User: What chemical problem does this site on an alphaproteobacterial CGNR zinc finger protein pose for a minibinder?

Target: MATPQDFTRWLRQASLLDLDDREALEADLVDARALRDALYRAALAIVNGEMPVPADIDGINDLAQGTPPRPQWVNGEVVHVARDGVRAALALLAGDAVGTLADAQAGRVRLCPECRMMFVDKSPAGKRRWCSSASGCGNRAKVRDHRARKAQEGSAR

Starting binder: DEEDEEEMEEEFEEMLEEYKEEREEMEEEYEETLEEMRRNGASEEEIEEYEQYFRFEMMFFRIEMFMEFLDVFN

Computed backbone of the complex, before any changes:
């Protein structure tokens, strides 16, 4: 189970949060999970040629309207600063989600049948960034399968 | 148990390191490609199209890693 501390570490690694920013709270992680779920459902609908559920689109758009880092004059330089780094990070991720829906509509997103991860199919660099169904899904699938087995073992009573 | 928690923490740290390494590789390839395009006389429009494309590629990479993080540590 991810914790707000794990989410904070992830945000820092993704360069979405500075060390001086506040840490994520449980409510922030709840919003992150809601974003993830809404994006997955909406992208799946689009890939299947269907309309996304409006509530999923509303949820993504609501987060995407959050205030992003904005320019400030700091020590003679333009620096982009957010008043709340965690909420700005969520807004940027929601913006990414909107772009992913556009990619899905354009036919550039595929879902791996084994790991259920989304992939962009048409990179101009010619590099494929998907896992092959013949070779499995690398470490991502292995970690998910391991976690699923542990959760099942813990609930075996 | 403690062994299972340690394994999951190691897997989380490995995921973060793989994410960082792949992102750095993508950024390096991007800068190299831009430099090559400029050296070969690419137009400003061609450069802007490539910059836009790479921005979308990085966006999708970032959202993929976000989805993986929440899926793995759900």
């Amino acid at each position: 189970m991810a914790t707000p501390q794990d989410f904070t570490r992830w945000l820092r690694q993704a360069s979405l949060l500075d060390l001086d920013d506040r840490e994520a709270l449980e409510a922030d992680l709840v919003d992150a999970r809601a974003l993830r779920d809404a994006l997955y459902r909406a992208a799946l609908a689009i890939v299947n040629g269907e309309m996304p559920v409006p509530a999923d689109i509303d949820g993504i758009n609501d987060l995407a309207q959050g205030t992003p880092p904005r320019p400030q004059w700091v020590n003679g330089e333009v620096v982009h600063v957010a008043r709340d780094g965690v909420r700005a990070a969520l807004a940027l991720l929601a913006g990414d989600a909107v772009g992913t829906l556009a990619d899905a509509q354009a036919g550039r997103v595929r879902l791996c049948p084994e790991c259920r991860m989304m992939f962009v199919d048409k990179s101009p660099a010619g590099k494929r960034r998907w896992c092959s169904s013949a070779s499995g899904c690398g470490n991502r699938a292995k970690v998910r399968d391991h976690r699923a087995r542990k959760a099942q073992e813990g609930s075996a009573r | 148990d403690e062994e299972d928690e340690e394994e999951m923490e190691e897997e989380f740290e490995e995921m973060l390191e793989e994410y960082k390494e792949e992102r750095e590789e993508m950024e390096e390839e991007y800068e190299e490609t831009l430099e090559e395009m400029r050296r070969n006389g690419a137009s400003e429009e061609e450069i802007e199209e490539y910059e836009q494309y790479f921005r979308f590629e990085m966006m999708f990479f970032r959202i993929e890693m976000f989805m993986e993080f929440l899926d793995v540590f759900n």

Reply: The site mixes hydrophobic side chains, such as W10, L35 and L93, with charged ones, such as R9, R36 and D96. The binder's two helices must cover the former without stranding the latter away from water or a partner. All structures and binding changes here come from prediction, with no laboratory measurement.

User: What happens with R to F at position 62 and F to I at position 66?

Reply: Predicted affinity is far lower. Binder R62 pairs with target D96, while binder F66 nestles among target F7, W10, A32, L35, R36 and L93. The edits remove a charge and a ring, but the model cannot place this design reliably.

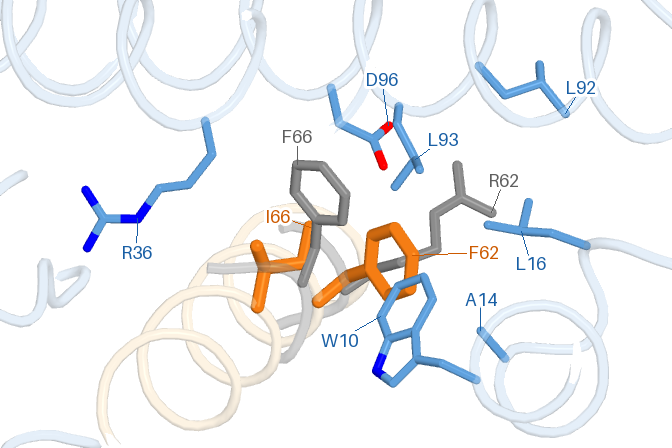
F to I at position 66 and R to F at position 62, overlaid on the earlier pose near target W10, L93 and D96, with old side chains gray, new ones orange and target residues blue. In every panel, a dashed line is a polar contact in that particular model; the description keeps to bonds found in a majority of the models.

User: And D to K at position 4, with M to R at position 26?

Reply: The pair is predicted to be neutral. Position 4 makes no lasting contact, and binder R26 trades methionine's packing on target R129 for a like charge near target R128. The starting binder remains the parent sequence.

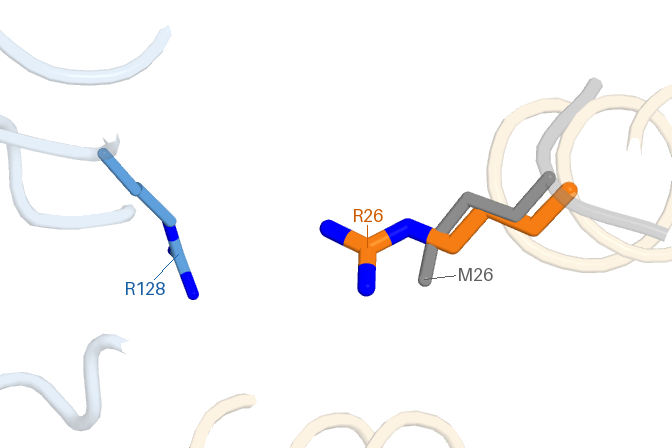
M to R at position 26, near target R128.

User: What about E to Q at position 14 and M to Q at position 65?

Reply: This design is predicted to bind more tightly and becomes the parent sequence. Position 14 stays off the target. Binder M65 rests on target W10, which Q65 only grazes, so these contacts leave the gain unexplained.

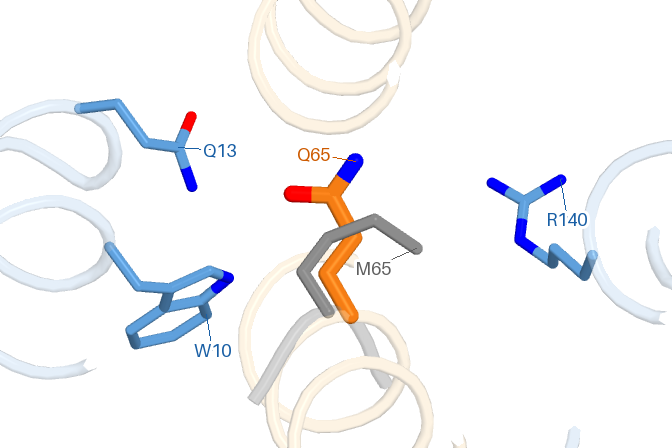
M to Q at position 65, near target W10 and Q13.

User: D to Q at position 4, with F to I at position 66?

Reply: It is far less likely to bind, by the model, and has no dependable pose. Binder D4, by now paired with target K150, loses its charge. Both designs with I66 fare badly, suggesting that isoleucine cannot fill the ring's pocket, though neither isolates that edit.

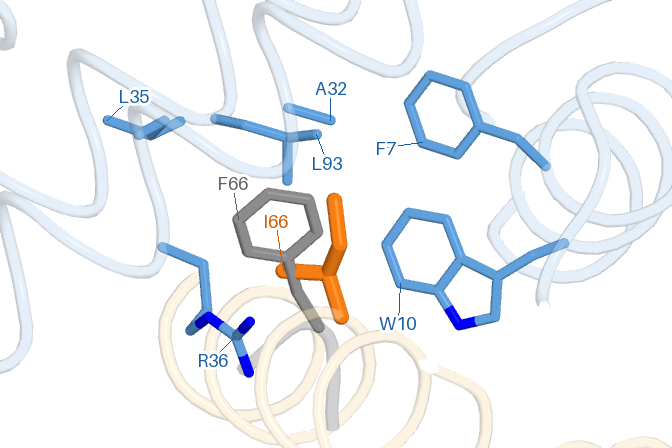
F to I at position 66, among target F7, W10, L35 and L93.

User: How about E to R at position 9 and F to W at position 66?

Reply: Together they are predicted to be strongly deleterious. Position 9 switches its salt bridge from target R9 to target D6. Binder W66 loses target F7 and A32, and the pose shifts, perhaps because the larger ring fits poorly.

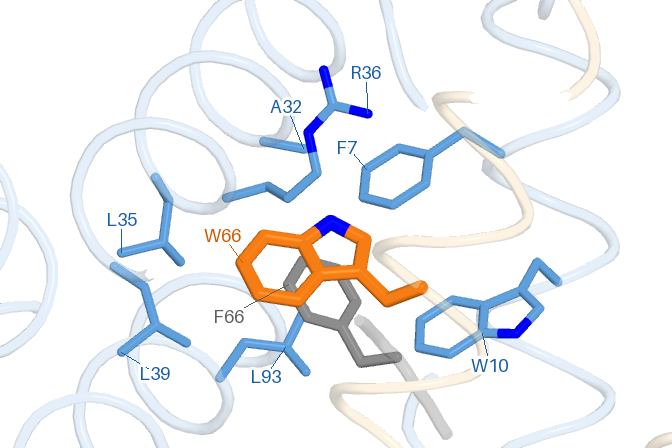
F to W at position 66, among target W10, L35, R36 and L93.

User: L to Q at position 70, with F to E at position 73?

Reply: The model predicts weaker binding. Binder Q70 loses leucine's packing on target A32, and binder E73 replaces a ring lying on target A2 with a negative charge near target D6. Either could hurt.

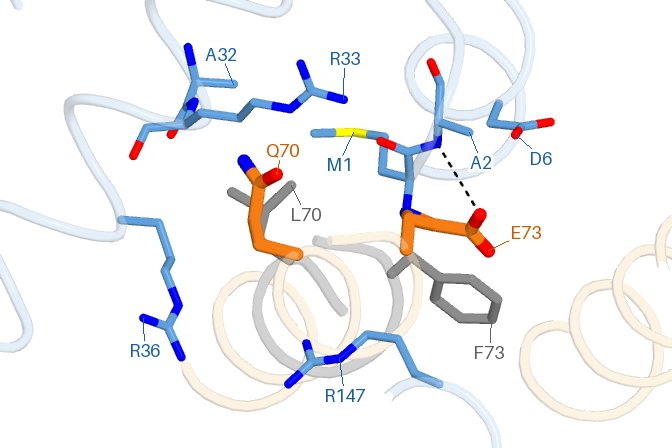
L to Q at position 70 and F to E at position 73, near target A2, D6, A32 and R36.

User: And L to Q at position 70 with E to H at position 11?

Reply: Predicted affinity is lower again. Position 11 loses its hydrogen bond to target H146, and binder Q70 again misses target A32. The repeat suggests that position 70 prefers a hydrophobic side chain.

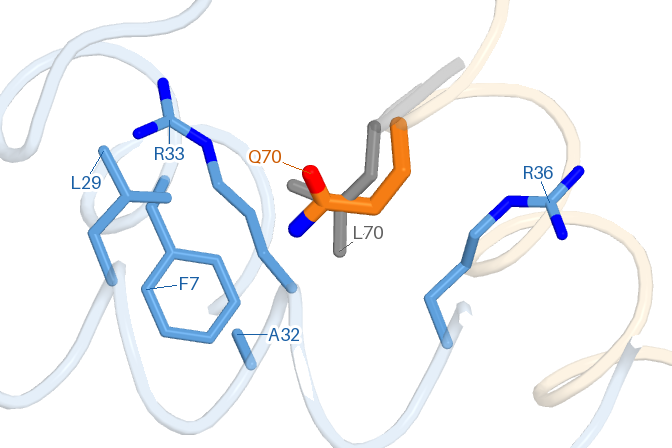
L to Q at position 70, near target A32, R33 and R36.

User: What do E to L at position 57 and M to S at position 59 do?

Reply: They are predicted to be beneficial, giving a new parent sequence. Binder L57 gives up a salt bridge to target R128 and just brushes target V120. Binder S59 hydrogen-bonds to target D96, where methionine merely packs. A hydroxyl suits a carboxylate, which may explain the gain.

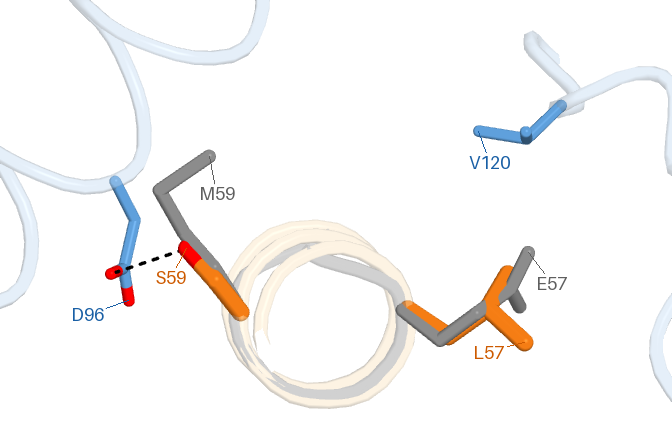
E to L at position 57 and M to S at position 59, near target V120 and D96.

User: F to E at position 12, M to W at position 15 and R to H at position 23?

Reply: This design is predicted to bind far more weakly. Position 12 leaves target D6 and R9 for target R147, binder W15 reaches target R140, and position 23 loses its hydrogen bonds to target Q13. The new contacts apparently cannot replace the old.

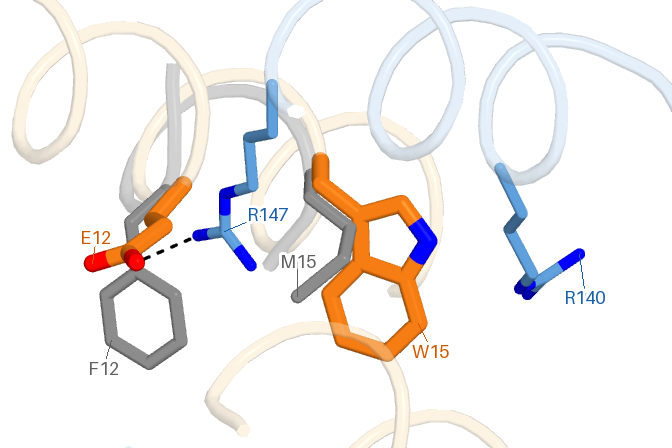
F to E at position 12 and M to W at position 15, near target R147 and R140.

User: E to T at position 13, with N to S at position 74?

Reply: Predicted affinity is about the same. Binder T13 holds target R9 with a hydrogen bond instead of a salt bridge, and position 74 stays peripheral. Neither edit is kept.

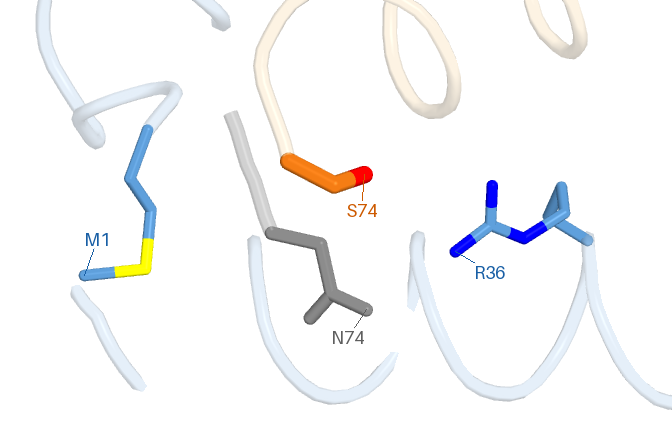
N to S at position 74, near target M1 and R36.

User: What about F to Y at position 56 and D to E at position 71?

Reply: The predicted effect is neutral, so the parent sequence stands. Binder Y56 adds a hydrogen bond to target D103, and binder E71 pairs with target R116 as well as R36. Lost packing on target V109 and M118 may offset this.

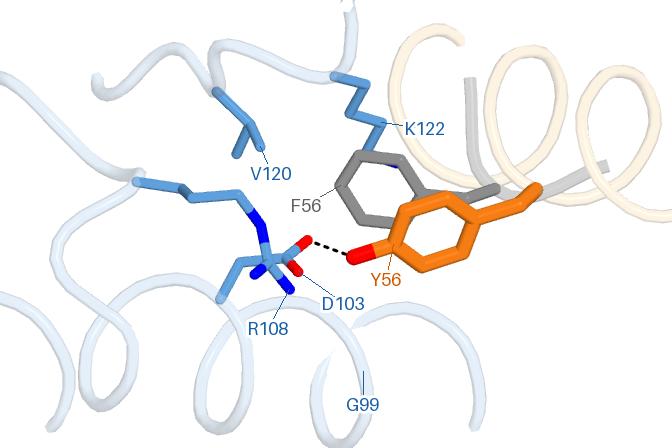
F to Y at position 56, near target D103 and K122.

User: R to K at position 23, R to S at position 62 and N to E at position 74?

Reply: Binding is much less likely, by the model. Binder K23 drops the hydrogen bonds to target Q13, and binder S62 loses the salt bridge to target D96 and packing on target L16 and L93. Binder E74 pairs with target R33 and R36, apparently without compensating.

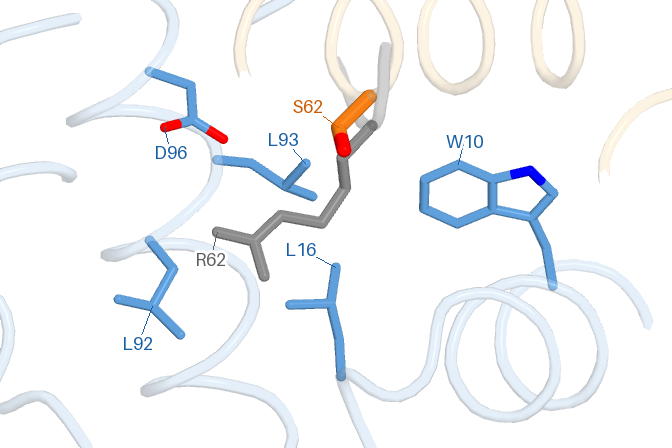
R to S at position 62, near target L16, L93 and D96.

User: L to Y at position 16, with F to W at position 73?

Reply: Predicted affinity falls sharply. Binder W73 keeps phenylalanine's contacts with target M1 and A2. Binder Y16 hydrogen-bonds to target Q13 but loses leucine's packing on target R9 and W10, making it the likelier cause.

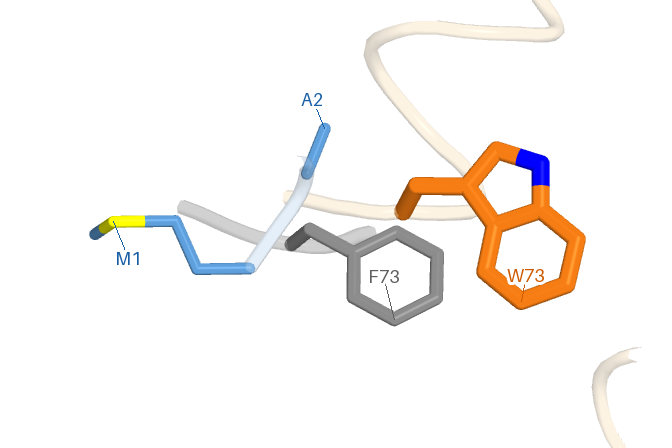
F to W at position 73, beside target M1 and A2.

User: And Y to Q at position 19, with F to W at position 56?

Reply: Tighter binding is predicted, and both edits enter the parent sequence. Binder Q19 replaces ring packing with hydrogen bonds to target W10 and Q13. Binder W56 adds one to target D103, but so does tyrosine in a neutral design, so that bond may not suffice.

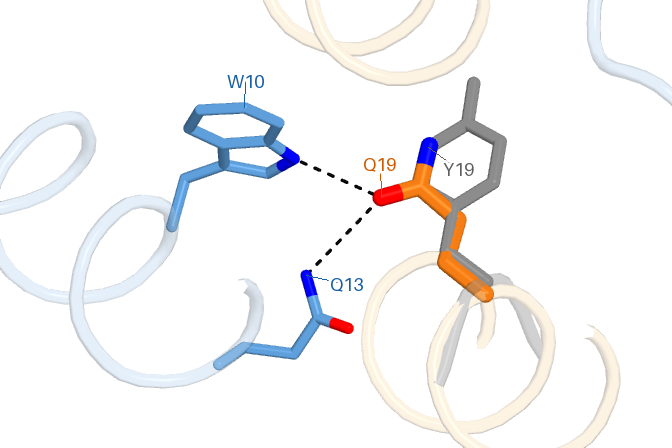
Y to Q at position 19, beside target W10 and Q13.

User: F to M at position 61, E to K at position 68 and V to L at position 72?

Reply: This design is more likely to bind, by the model, and becomes the parent sequence. Positions 61 and 72 make no stable contact, and position 68 moves from target G136 to skim target M117 and S135. The pose shifts, but the contacts offer no clear reason.

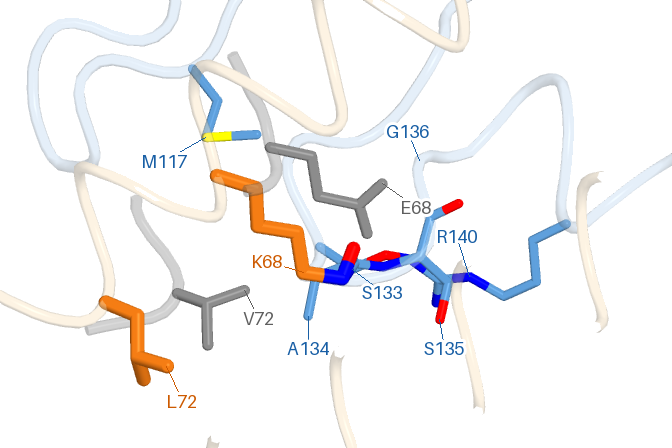
E to K at position 68 and V to L at position 72, with target M117, S135 and G136.

User: E to I at position 9, L to M at position 16 and F to W at position 69?

Reply: The combination is predicted to be highly deleterious. Binder I9 loses the salt bridge to target R9. Binder M16 and W69 keep their packing around target W10 and extend it, yet nearby hydrogen bonds to target Q13 and M1 vanish, possibly through crowding.

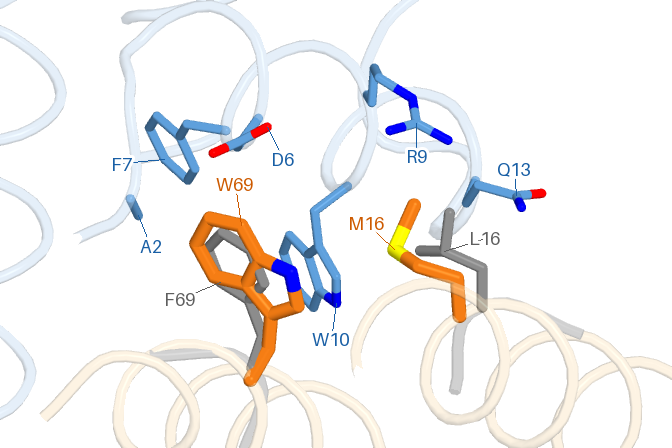
F to W at position 69 and L to M at position 16, around target F7, W10 and Q13.

User: K to R at position 20, with E to Q at position 64?

Reply: Predicted affinity hardly changes, and the parent sequence stays. Position 20 keeps its backbone hydrogen bond to target Q13. Binder Q64 turns a glancing contact into packing on target M117 and a hydrogen bond to target M118's backbone, as the pose shifts.

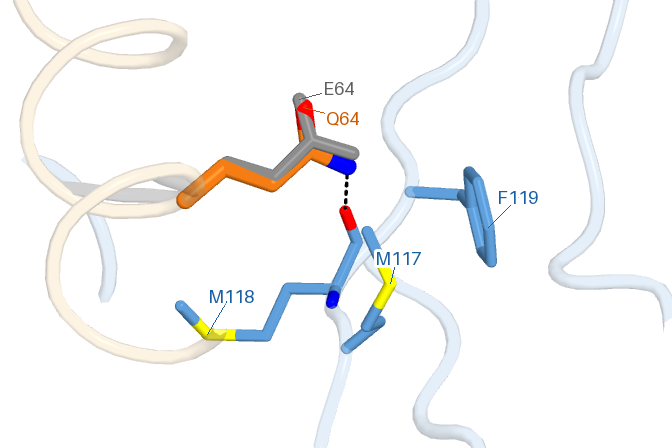
E to Q at position 64, beside target M117 and M118.

User: Which design is best overall, and what does this target want?

Reply: The best is the parent sequence completed by the edits at positions 61, 68 and 72, predicted to bind far more tightly than the start.

Final binder: DEEDEEEMEEEFEQMLEEQKEEREEMEEEYEETLEEMRRNGASEEEIEEYEQYFRWLMSFMRIEQFMKFLDLFN

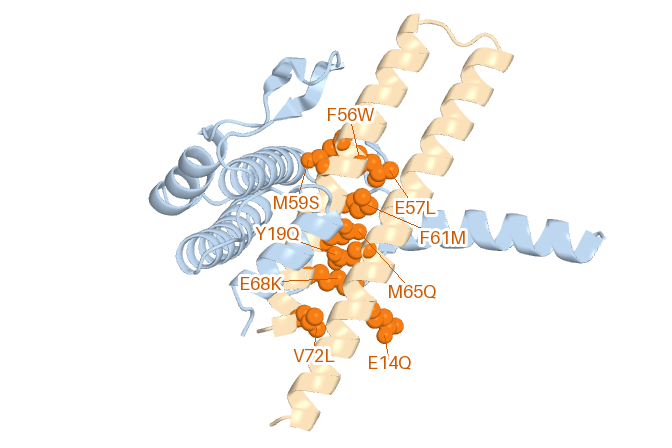
The final complex, with the target pale blue, the binder pale orange and changed side chains as orange spheres.

Because edits come in groups, individual preferences are inferences. The predictions favor a hydrophobic core of binder F66 in the pocket by target W10, L35 and L93, supported by binder F12, L16, F69, L70 and F73. Around it they favor matched polar partners: binder R62 and S59 for target D96, binder R23 and Q19 for target Q13 and W10, binder E9 for target R9, and binder W56 for target D103.

They disfavor resizing F66, enlarging the side chains around target W10, making positions 70 and 73 polar, and replacing either of those arginines. Extra salt bridges at the rim do not appear to make up for such losses.